Researcher: The target is an XRE family transcriptional regulator from Gammaproteobacteria, possibly just one domain: MIRFRLKELIVEKEFREQRKITLLEIAEKTGVNRSSLSKMQNPANRHSTTTQAIDSLCRYFRCQVGDLMVYIDDDQIELFNERDDE

The starting binder is a nanobody, numbered sequentially along its chain: EVQLLESGGGLVQPGGSLRLSCAASGRISSRSIIAWFRQAPGKERELVSEIPRGGRLRYADSVKGRFTISRDNSKNTLYLQMNSLKPEDTAVYYCNAFDTYGGELYDYWGQGTLVTVSS

Predicted complex (target, then binder):
């Protein structure tokens, strides 16, 4: 499945900027509607999106596509969320 | 754990140049955000330059056109080239590496290197 890392990117941006980041702000800055952003946070929704939305989100978060979304084999979901080494 | 060590600071006259280096002793994730910060006496620490995960390199307005951030992944080293130095660039300069894993924050800082710009 495709898992969005939107929550992780929000936490990073909040820490670096020392402020709260709302889905409303993200929607206003990226043009991705708030409903889509909410659905992305739950992998069970299997949310479909456009490359335009991915482009806008990567620009807003200043990240690569692989920082925003990852492919996870369905039987390996728990293993992928763990840190594997340093 | 990652340890960062800055070097290359010193005393320089206005208009001079310095190159700061930051050597990392452990593995820095390829997803890490890499930056230089500085802190002048009596002031808050401020961002000088940053290599984000994507998009353009960031520079503080006060250093644009004069400073250049770069990294050499083969040497696990970050650089700050500082040209046309001014007295207001006098500060302790800190190397920073930042990332997250599994919802936890990893924020590594060096001990700093002093840059003094004075005639």

Where do they meet?

Modeller: Mainly at the target's helical residues V11, E12, F15, R16 and D67, and its loop R62, C63 and Q64. All structures and outcomes here are computed, with no affinity measured.

Researcher: The first step combines G54D and R56G in CDR2 with T100V and D107A in CDR3. Both CDR2 residues hydrogen-bond through backbone to target R62, while T100 bonds to target E12 and D107 rests against target F15.

Modeller: Predicted binding improves, making this the best design so far. The pose shifts: D54 adds a salt bridge to target R62, V100 lies against target E8, V11 and E12, and A107 stays on F15. Charge pairing and nonpolar contact plausibly help, but credit cannot be divided.

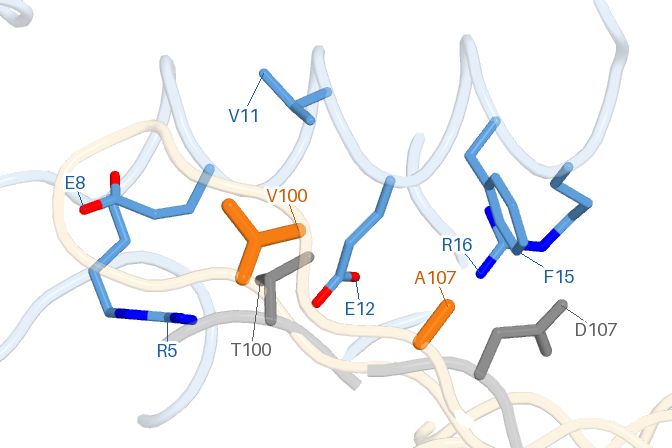
T100V and D107A near target E12 and F15, with old side chains gray, new ones orange and target residues blue. These views use one predicted model apiece and draw its polar contacts as dashes; the description keeps to bonds found in a majority of the models.

Researcher: What about N96Y with G102K? In CDR3, N96 now touches target F15, and G102 grazes target E8.

Modeller: The pair scores far below the best design so far and is dropped. No reliable pose emerges, so crowding by either larger side chain is only a guess.

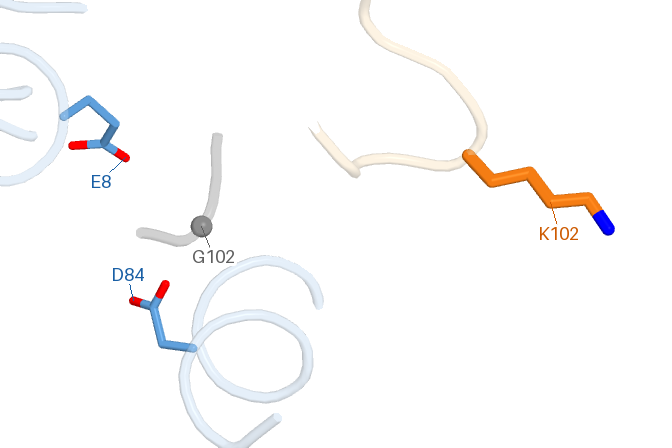
G102K overlaid on the earlier pose, with target E8 and D84.

Researcher: Next come L57E and G103S. L57 only brushes target R62, and G103 skims target K7, E8 and V11.

Modeller: Predicted binding is essentially unchanged, so neither is kept. E57 forms no salt bridge and S103 just grazes target K7. Both probably remain too peripheral to matter.

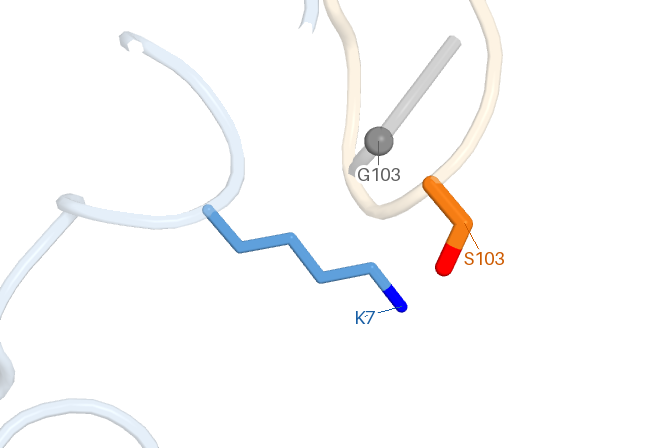
G103S with target K7.

Researcher: And D54Y, V100E, G103W and L105T together? D54 pairs with target R62, V100 and G103 face the target's E8 to E12 stretch, and L105 leans on target F15.

Modeller: Computed binding falls sharply, and the set is discarded without a dependable pose. Losing a salt bridge or placing glutamate beside the target's glutamates could each be responsible.

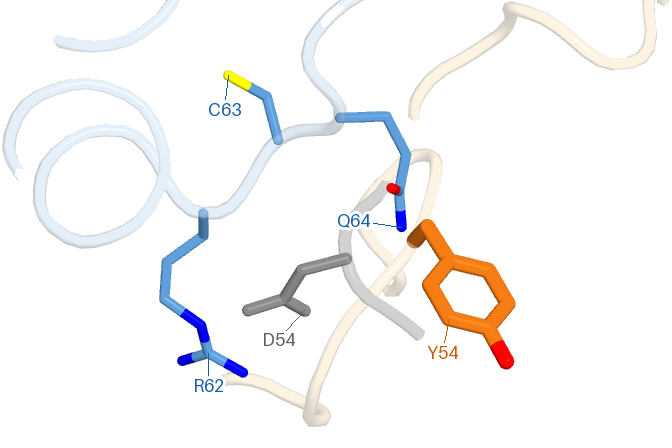
D54Y overlaid on the earlier pose, with target R62, C63 and Q64.

Researcher: Suppose D54G accompanies Y101R. D54 grips target R62 and C63, while Y101 lies against target R83.

Modeller: That is expected to hurt, so both old residues stay. G54 loses the salt bridge and backbone bond, neighbouring R53 loosens from the same target loop, and R101 finds no lasting partner. Either lost anchor might explain it.

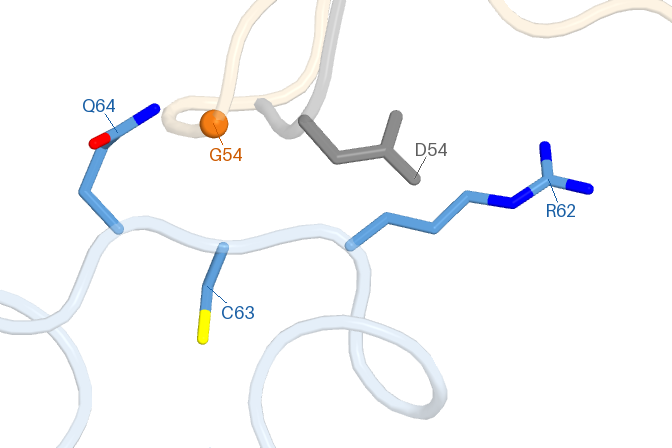
D54G with target R62, C63 and Q64.

Researcher: How does P52Q fare alone? This CDR2 proline sits against target R62.

Modeller: It scores about level and is not adopted. Q52 adds a hydrogen bond to R62, but binder R53 loses one to target Q64, so the effects may cancel.

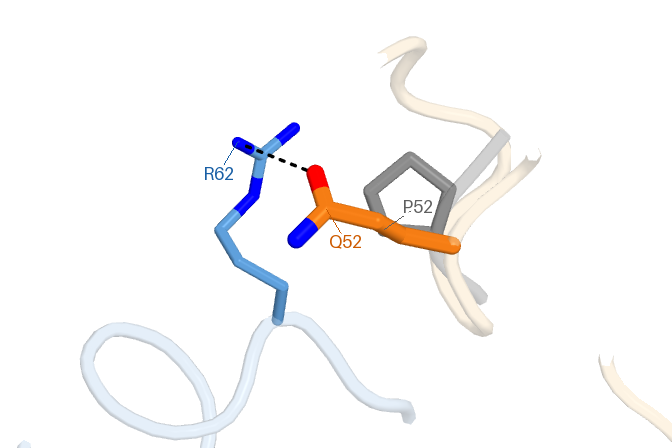
P52Q with target R62.

Researcher: Then R58E? This CDR2 arginine is close to two like charges, target R16 and R62.

Modeller: Predicted binding is reduced, and R58 stays. E58 does form a salt bridge with R62, but binder E50 loses packing on target R16, and binder R53 its bond to target Q64. A new charge pair may not repay disturbing its neighbours.

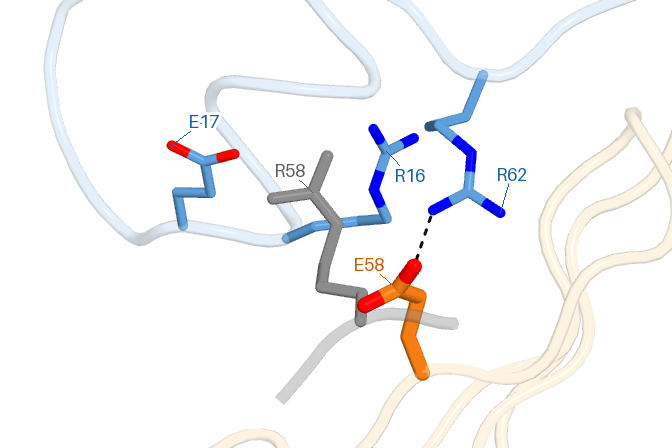
R58E with target R16, E17 and R62.

Researcher: What of G56R, restoring the original residue? The glycine hardly reaches target R62.

Modeller: Computed binding goes down and the pose becomes uncertain, so glycine remains. Arginine may be repelled by R62, or this loop may need glycine's backbone freedom.

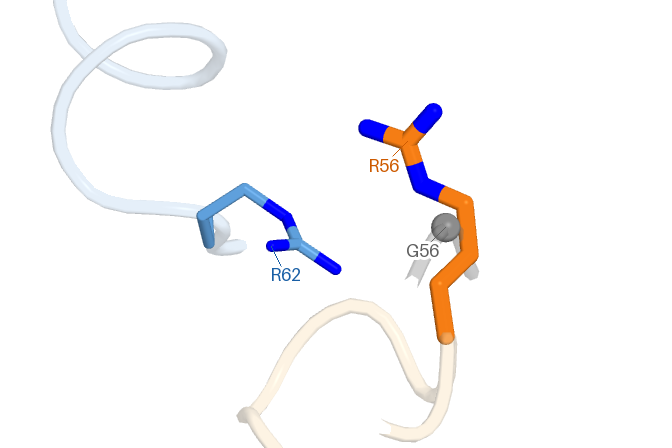
G56R with target R62.

Researcher: Now take R53W with G56S. R53 makes salt bridges to target E12 and D67 and backbone bonds to target R62 and Q64, while G56 makes little contact.

Modeller: This scores below the best design so far and is set aside, with no trustworthy pose. Tryptophan cannot replace those salt bridges, although losing the glycine may also matter.

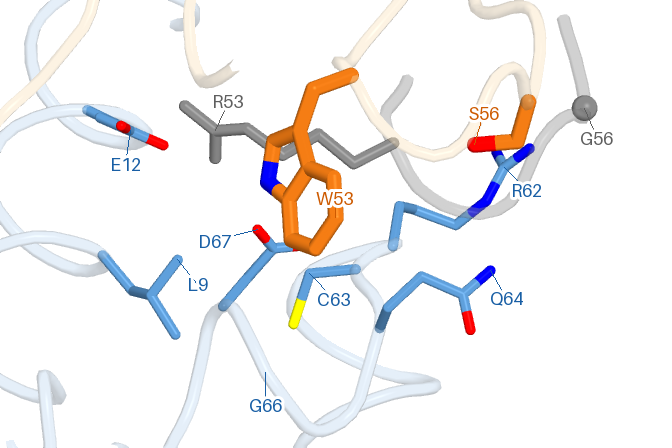
R53W and G56S overlaid on the earlier pose, with target E12, R62 and D67.

Researcher: What happens with P52L and R58L? P52 touches target R62, and R58 still sits near target R16 and R62.

Modeller: Computed binding goes up, and both carry forward. L52 keeps the R62 contact, and L58 settles against R16. Leucine can cover an arginine's hydrocarbon stem without repelling its tip, a likely benefit, though neither change is isolated.

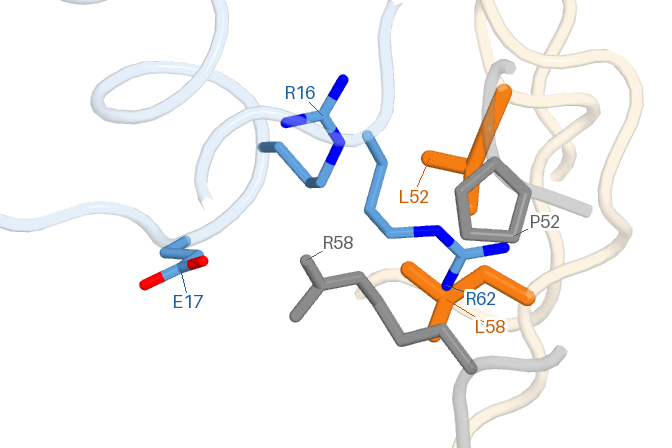
R58L and P52L with target R16, E17 and R62.

Researcher: And F98R in CDR3? The phenylalanine presses against target E12 and F15.

Modeller: It scores above its predecessor and becomes the best design so far. R98 keeps the F15 contact despite nearby target R16. Binder R53 gains packing on target E12, L105 on target V11, and A107 on F15. The gain may come from those neighbours settling, since R98 itself makes no salt bridge.

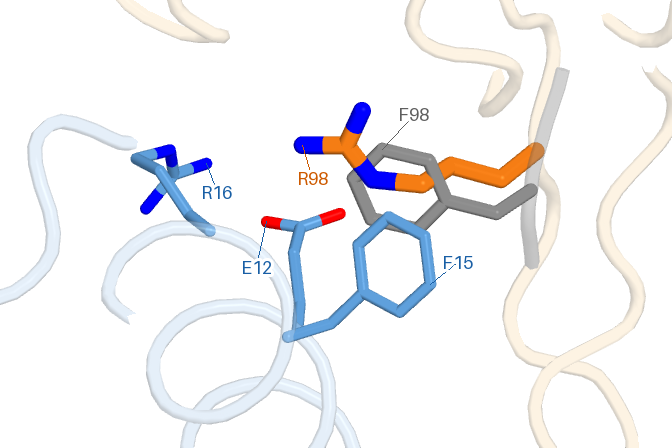
F98R with target E12, F15 and R16.

Researcher: How about N96W by itself? N96 rests on target F15.

Modeller: The change is expected to hurt and is not kept. W96 still touches F15, but binder R98 no longer does. A large ring probably displaces its neighbour, which would also fit the earlier result involving tyrosine.

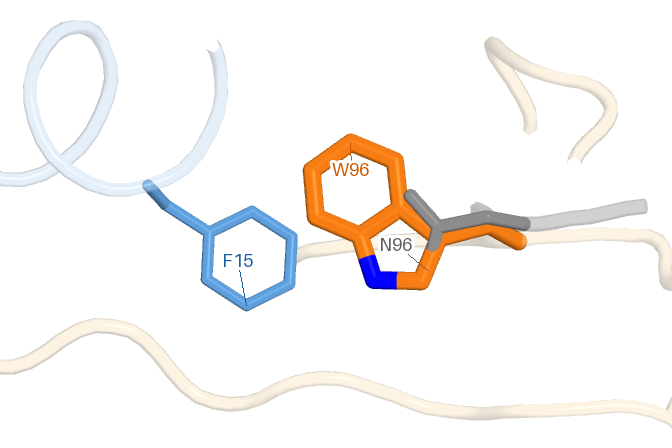
N96W with target F15.

Researcher: Consider V100L with G103P. V100 touches target E8 and bonds through its backbone to target R5, while G103 lies at the interface edge.

Modeller: Predicted binding drops, so both are rejected. L100 reaches target E8, L9 and D67 but loses the R5 bond, and P103 has no stable contact. Leucine's length or proline's rigidity may misplace CDR3.

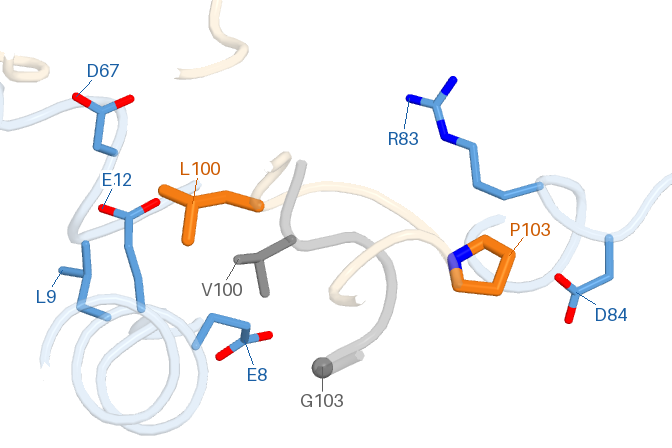
V100L and G103P with target E8, L9 and D67.

Researcher: What about E50D and R53E in CDR2? E50 forms a salt bridge with target R16, and R53 with target E12 and D67.

Modeller: They score far below the best design so far and are abandoned. No convincing pose remains. E53 would face two acids, and the shorter D50 might fall short of R16.

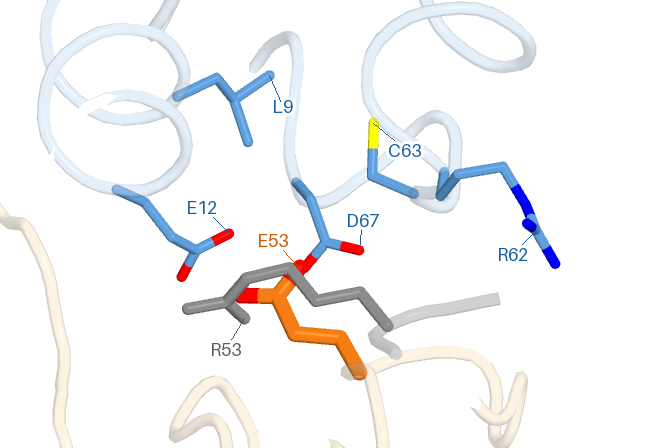
R53E overlaid on the earlier pose, with target E12, R62 and D67.

Researcher: Another step joins D54G, L58I, D99E and A107L. D54 holds target R62, L58 covers target R16, D99 has no steady partner, and A107 meets target F15.

Modeller: Predicted binding is greatly reduced, and none is retained. G54 bonds to target Q64 instead, I58 only grazes both arginines, E99 remains unpartnered, and L107 stays on F15. Binder R53 loosens too, echoing the earlier D54G variant and suggesting that aspartate steadies this loop.

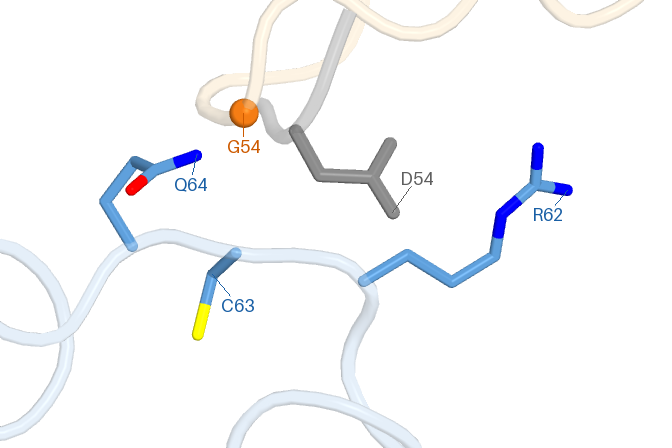
D54G with target R62, C63 and Q64.

Researcher: And I33T with D54T? I33, in CDR1, lies against target E12, and D54 pairs with target R62.

Modeller: Computed binding goes down steeply, so the best design so far stands. T33 scarcely reaches E12, and T54 trades R62 for packing on target C63 and Q64. Binder R53 loses its E12 salt bridge while R98 gains one. Weakening both anchors probably rearranges the charge network.

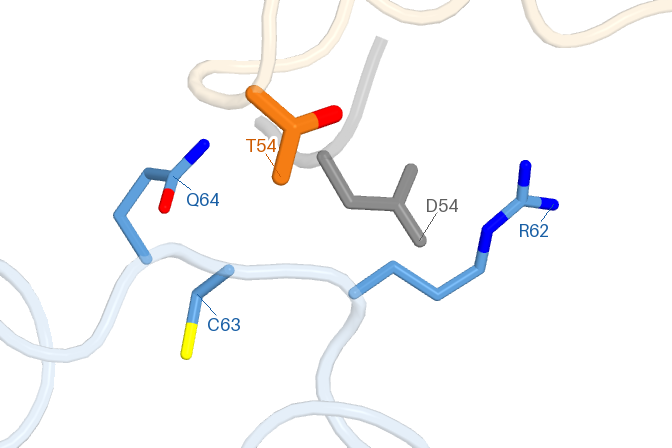
D54T with target R62, C63 and Q64.

Researcher: Which design comes out best overall?

Modeller: The one carrying P52L, G54D, R56G, R58L, F98R, T100V and D107A: EVQLLESGGGLVQPGGSLRLSCAASGRISSRSIIAWFRQAPGKERELVSEILRDGGLLYADSVKGRFTISRDNSKNTLYLQMNSLKPEDTAVYYCNARDVYGGELYAYWGQGTLVTVSS

It scores far above the start, with moderate confidence in its predicted interface.

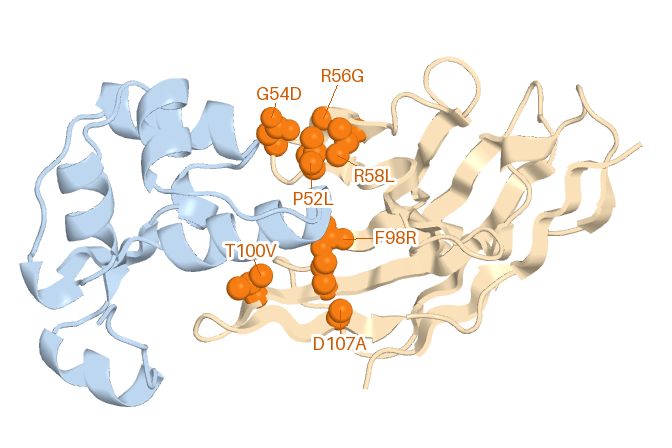
The final complex, with the target pale blue, the binder pale orange and changed side chains as orange spheres.

Researcher: So what does this target want from a binder?

Modeller: The predictions favor matched charges: binder R53 against target E12 and D67, D54 against target R62, and E50 against target R16. Every variant replacing one of these scores lower, though always alongside other changes. Binder R31 also pairs with D67.

They also favor nonpolar cover, with leucines at binder 52 and 58 along the target's arginines, I33 on target E12, and V100 on target E8. Target F15 is surrounded by binder N96, R98, L105 and A107, plus framework F37 and W109. Single changes support arginine over phenylalanine at 98 and glycine over arginine at 56. Avoid a bulky ring at 96, glutamate at 58, and added polar bonds that cost neighbouring contacts.